# Substitutions in a minibinder against a GNAT family N-acetyltransferase

The target was a GNAT family N-acetyltransferase from Colwelliaceae.

Target sequence: MAQSIDSERFILKELTPKDASLVYLSWLNNQDTAKYIEHCQQELTELADYIEINYQNPNCLFLGIFTQEQKLHIGNIKYESMNNHPTVATMGILIGDTNWHGKGVAGEVLQASFPLVRENLKANVINLGVEKSNIPAIKAYEKVGFKVKTNGYYQFDDDAIEMIITI

Starting minibinder: MAFRLSPEVARQVERIQSAAFRELRRRQGNRPLRKSDYPEFKKIALDKAAEAGLEGQLRAAMSDGSPRGSDLLAQAFLRELKRQ

The two are predicted to dock like this:
């Protein structure tokens, strides 16, 4: 059964293949809203398959971010356990709906998701990579409690840093 | 965040993907792949990436999204599955 948890403004819900949509697909194709997206059944099938293989992966927690009032899907947050450090989960986030950029979404959903990361992945450390030039993201992660980690779990390109939090 | 792999790292990742498919098929007796095989494929590929010092770059490039995005291992797996 798909897991979920609420934040103040959002529902974080484990994605299932039924969540494949033209709106979600539009974020991946870097296109305008569904207004310009042709009916692409093949691409929707591929998106559903992508969601399914991640749903079937016990080392992956793949959550959609939905608004509480209209249940609009605005982005995803994804955690995956690290092979050689199973209590460490690597985070990636995509806020696909540009109307929600710059509104503190990442910090809110990160904090709300921590109980699921602990319970579903048995993880107590979250790491992420972020470009050094992305100062707004770095500051947002610092506000949540992430700290820059030197000599961490991963070696990133010179343009990126690793940040971690113990939860 | 989307990270771009250098051409050299991208070639190493392609070789890792190929090696991971060979190992997976060896473990399974070359039966057709199923969607449920993805976690084992991914684990093999990420273990090989870690041995090569590339796990961080590969994981940073594996953002959410479709097989058309930066999730190179999911892309490779789904394409192989479709070819069967």

All structures and binding effects described here were predicted by computation, and none was measured.

## P39A

The first candidate carried P39A, in the binder's second helix, where the proline had rested against N57 and P58 of a target loop. Predicted affinity rose, and this became the running best. The alanine kept the contact with N57 and let go of P58. Contacts alone did not explain the gain, but alanine generally suits a helix better than proline and may have steadied this one.

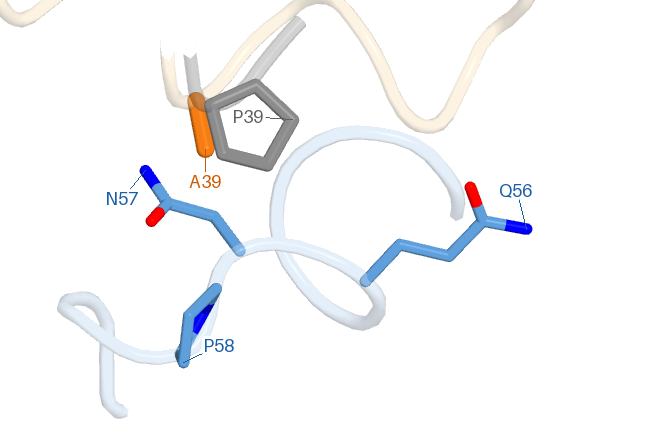
P39A near target Q56, N57 and P58, with the old side chain in gray, the new one in orange and target residues in blue. Throughout, dashed lines are the polar contacts of just the one model drawn; the text goes by what most predictions agree on, which may be fewer bonds.

## K35F and G65H

K35, also in helix 2, had lain against target D49, E52 and I53, forming salt bridges with the two acids. G65, in a binder loop, had made a backbone hydrogen bond to target Y50. Together, K35F and G65H were predicted to improve binding, and both were carried forward.

F35 covered the same residues without the salt bridges. H65 reached target F62, N76, K78, I93 and L94, and hydrogen-bonded to N76 and the backbone of G92, while its own backbone now bonded to Y24. Filling that partly hydrophobic site was a plausible source of the gain, although neither substitution was tried alone.

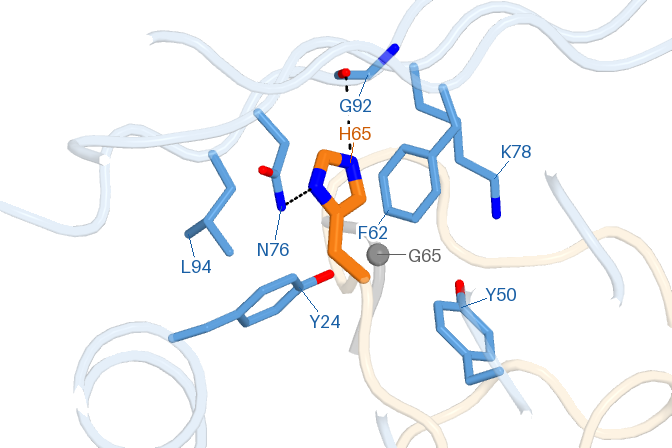
G65H among target Y24, Y50, F62, N76, K78, G92 and L94.

## Q57R

In the binder's third helix, Q57 had no lasting contact with the target. With Q57R, predicted affinity was essentially unchanged, and the running best was retained. The arginine reached target Q155, and binder K43 and D47 gained hydrogen bonds to target N84, but these additions apparently counted for little.

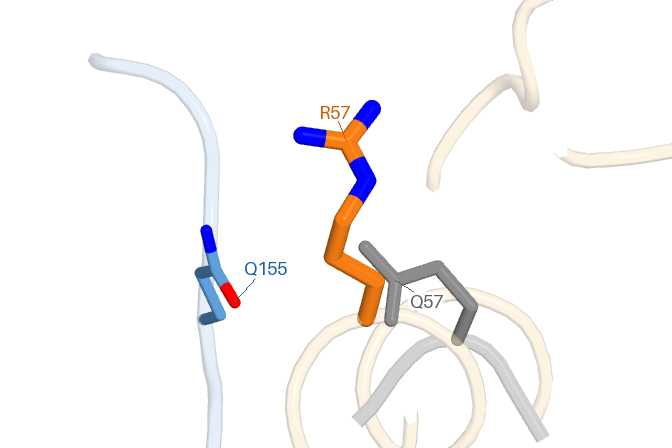
Q57R beside target Q155, with the old binder laid onto the new pose.

## D64E

D64E lengthened an acidic loop residue that neighbored binder H65 and had no persistent hold on the target. Predicted affinity fell sharply, so the aspartate stayed. The glutamate hydrogen-bonded to target Y50 and leaned on K78, which left the loss unexplained by contacts. Perhaps the longer side chain strained the loop or buried its charge poorly.

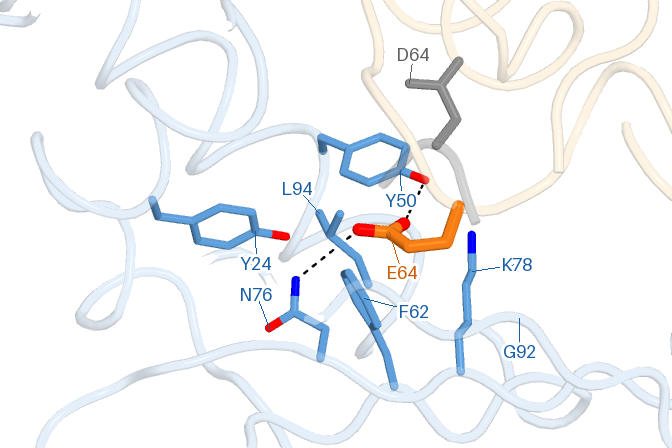
D64E with target Y24, Y50, F62, N76, K78, G92 and L94.

## S36R and E55L

Binder S36, in helix 2, had sat against target Q56, while E55, in helix 3, had only grazed target N83 and N84. The combination of S36R and E55L was computed to be unfavorable and was dropped. R36 merely brushed Q56, L55 found no regular partner, and binder K82 lost its salt bridge to target E46. Neither new side chain seemed to offer much, but the cost could not be assigned to either.

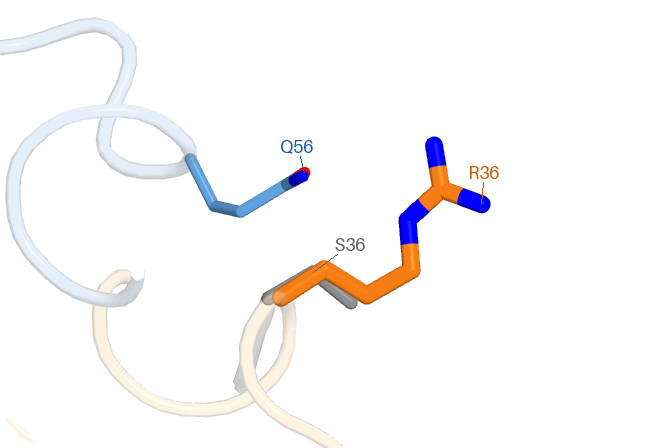
S36R next to target Q56.

## L46V

The next candidate, L46V, shortened a helix 2 leucine that had touched target N83. It was predicted to impair binding severely, and the leucine was kept. Valine still met N83, so the contacts gave no clear reason. Its branch close to the backbone makes it a poorer helix former, and it may also have fitted the binder's own interior less well.

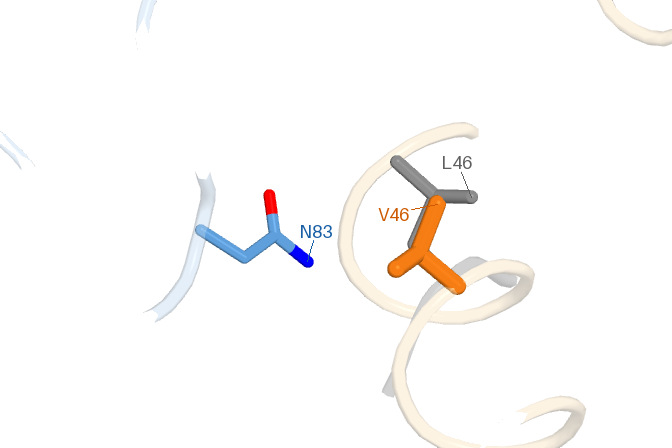
L46V beside target N83.

## K42R

Binder K42, in helix 2, had formed a salt bridge with E80 on a target strand. K42R was computed to be favorable and joined the running best. Arginine preserved the salt bridge, and binder D47 now also nestled against target N83. The broad, flat charged group of arginine may have engaged the carboxylate better than the tip of lysine did.

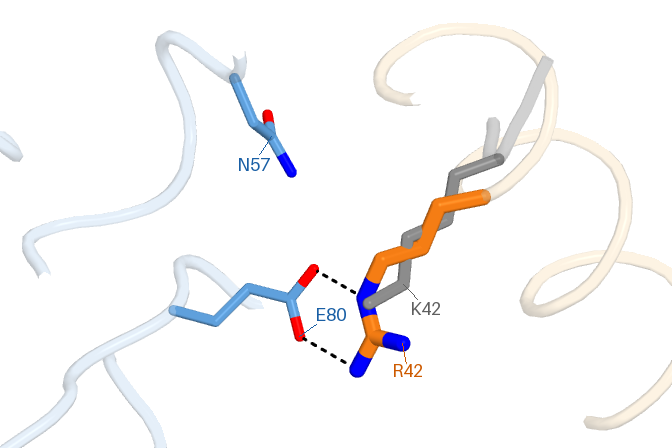
K42R with target N57 and E80.

## M62Q

M62, in the binder's third helix, had stretched across the target's strands at K78, Y79, E80 and T90. After M62Q, predicted affinity held about level, and methionine remained in the running best. Glutamine stayed against T90 and hydrogen-bonded to E80. That polar interaction may have offset the narrower coverage of the sheet.

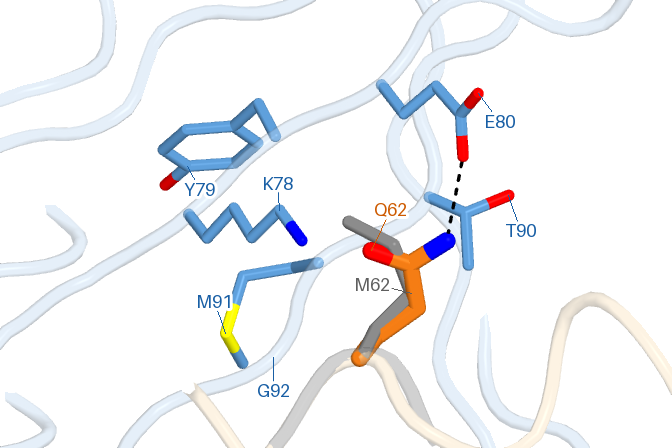
M62Q over target K78, Y79, E80, T90, M91 and G92.

## R42H

R42H replaced the binder arginine that had paired with target E80. Predicted affinity was lower, and the substitution was set aside. Histidine made a hydrogen bond to E80 but no salt bridge, and binder M62 lost contact with target K78, Y79 and E80. A shorter, mostly neutral side chain was probably a weaker partner for the acid.

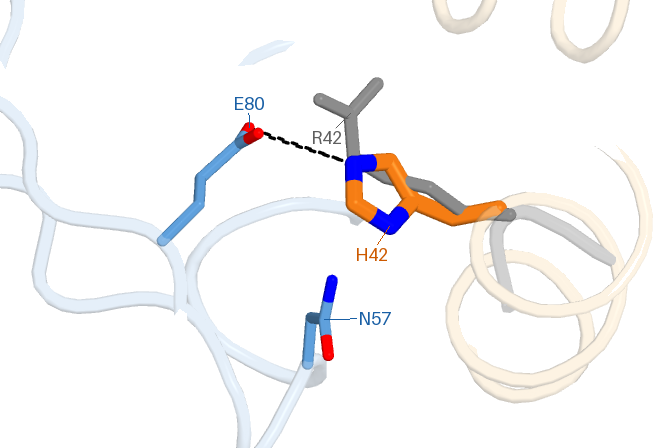
R42H with target N57 and E80.

## Y38H and H65M

Y38, in the binder's second helix, had leaned on target I53. H65 had occupied the site around target F62, I93 and L94, hydrogen-bonding to N76 and, through its backbone, to Y24. Making Y38H and H65M together was predicted to impair binding, so neither was adopted.

H38 still touched I53. M65 filled much the same site as the histidine but lacked its hydrogen bonds, and binder M62 again lost much of its hold on the sheet. The site may need polar pairing as well as bulk, though the smaller ring at 38 could also have contributed.

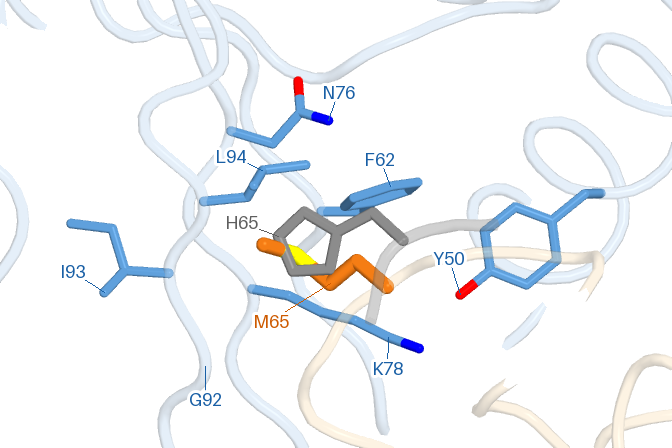
H65M among target Y50, F62, N76, K78, G92, I93 and L94.

## G56S

G56S added a side chain in helix 3, where the glycine had only skimmed target Y154 and Q155. Predicted affinity was much lower, and glycine was retained. The serine hydrogen-bonded to the backbone of Q155, but binder S63 lost its contact with target G92 and its hydrogen bond to the I93 backbone. Even a small side chain here may have nudged the following loop away from the target's strand.

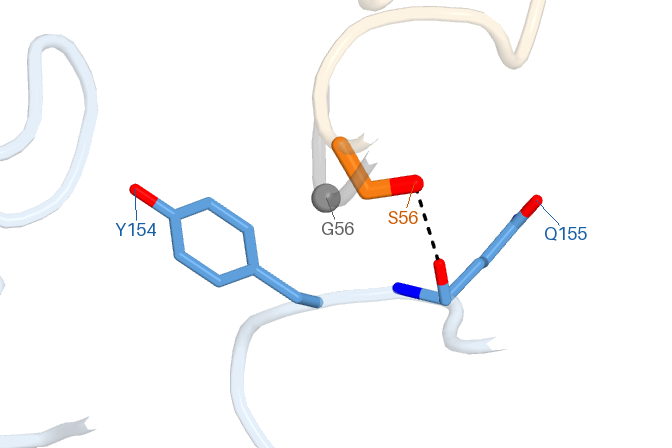
G56S near target Y154 and Q155.

## D71S

Binder loop residue D71 had hydrogen-bonded to target Y50 and formed a salt bridge with K78. D71S was computed to be strongly unfavorable and was discarded. Serine kept only a glancing contact with Y50, and the binder settled in a different position. Binder R59 lost its salt bridge to target E80, and K43 its backbone hydrogen bond to target N83. The aspartate had probably anchored the wider interface by tying a target helix and strand to one point on the binder.

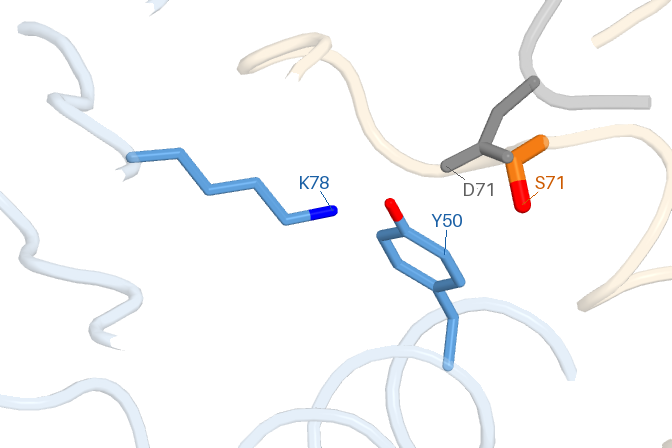
D71S with target Y50 and K78.

## R42Q

R42Q put a neutral amide in place of the binder arginine that had bridged to target E80. Predicted affinity fell steeply, leaving the running best as it was. Glutamine hydrogen-bonded to target N57 and E80, but E80 lost its salt bridges from both binder positions 42 and 59. With arginine ahead of lysine, and histidine and glutamine both behind arginine, this position appeared to favor a long, positively charged side chain.

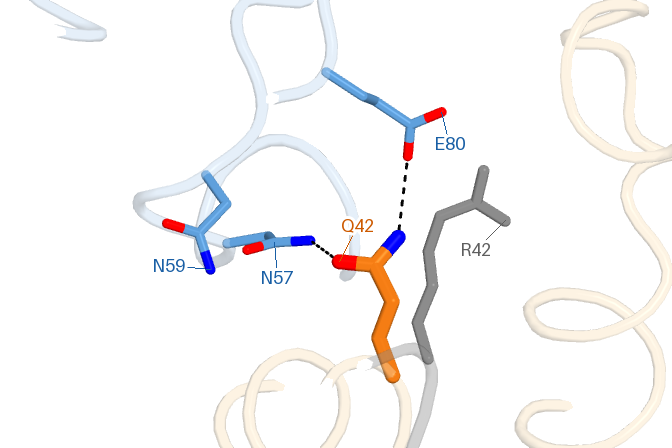
R42Q with target N57, N59 and E80.

## A39L and S66Y

This candidate enlarged two small binder residues through A39L and S66Y. The helix 2 alanine had touched target N57, and the loop serine had touched target L28. The pair was predicted to impair binding substantially and was not kept.

L39 reached both N57 and P58, whereas Y66 made only faint contact with L28. Binder F35 came away from target D49, and binder K43 and D47 lost interactions with target N83. Extra bulk may have disturbed the seating of helix 2, but either substitution could have been responsible.

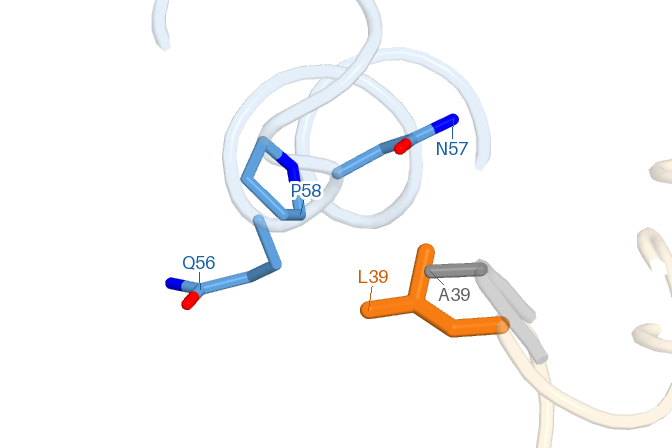
A39L near target Q56, N57 and P58.

## A2P

A2P lay at the binder's N-terminus, where the alanine had not consistently touched the target. It was computed to be roughly neutral and was not carried forward. The proline just brushed target E131, suggesting that this position contributed little to the interface.

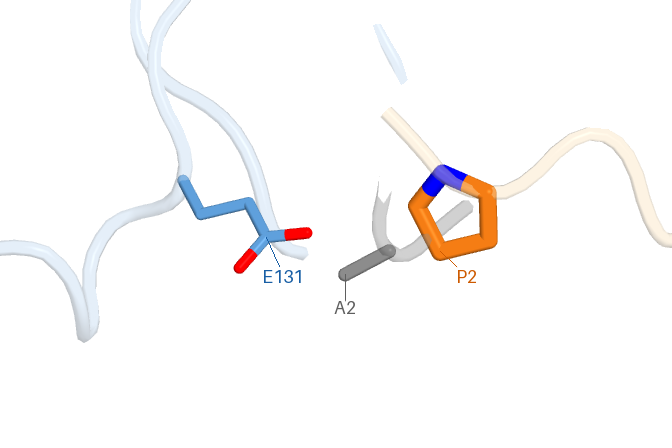
A2P near target E131.

## R59W and F77Y

R59, in the binder's third helix, had formed a salt bridge with target E80 and lain against M82 and Y154. F77, in the fourth helix, had rested on target I53. With R59W and F77Y together, predicted affinity barely moved, and the running best stood.

Tryptophan spread over target E80, S81, M82, T90 and Y154 and hydrogen-bonded to T90, while Y77 scarcely reached I53. Broader coverage may have compensated for the lost salt bridge, or the two substitutions may have offset each other.

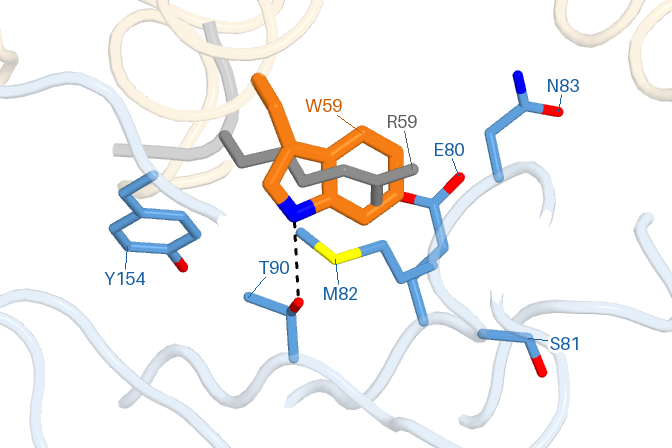
R59W among target E80, S81, M82, N83, T90 and Y154.

## The final design

The best design overall combined K35F, P39A, K42R and G65H. Its predicted affinity was much higher than that of the starting minibinder, and its interface was modelled with confidence.

Final sequence: MAFRLSPEVARQVERIQSAAFRELRRRQGNRPLRFSDYAEFRKIALDKAAEAGLEGQLRAAMSDHSPRGSDLLAQAFLRELKRQ

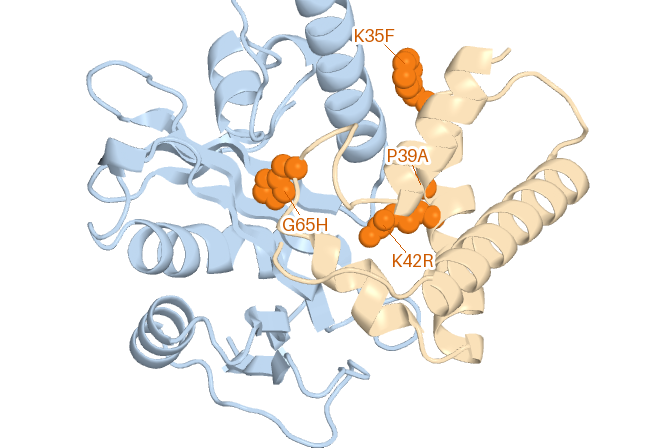
The whole final complex, with the target in pale blue, the binder in pale orange and the side chains that differ from the start as orange spheres.

## What the predictions favored for this target

The predictions favored matching the charges on the target's sheet: arginine at binder position 42 for target E80, and aspartate at 71 for target K78 and Y50. Between these, the binder's loop held histidine at 65 in the site around target F62, N76, I93 and L94, with S63 bonded to the I93 backbone. A side chain offering both bulk and hydrogen bonds seemed to suit position 65, although it was only ever changed alongside another substitution.

The target helix bearing D49, Y50 and I53 was covered by largely hydrophobic binder residues: F35, Y38, P67, A74, F77 and L78. Binder helix 2 did best with alanine at 39 and leucine at 46. There was more latitude at 2, 57 and 62, and possibly at 59 and 77.

The predictions argued against removing the charge at 42 or 71, lengthening D64, or giving G56 even a serine side chain. New hydrogen bonds at 42, 56 and 64 all accompanied lower predicted affinity, so an added contact was no reason in itself to keep a substitution.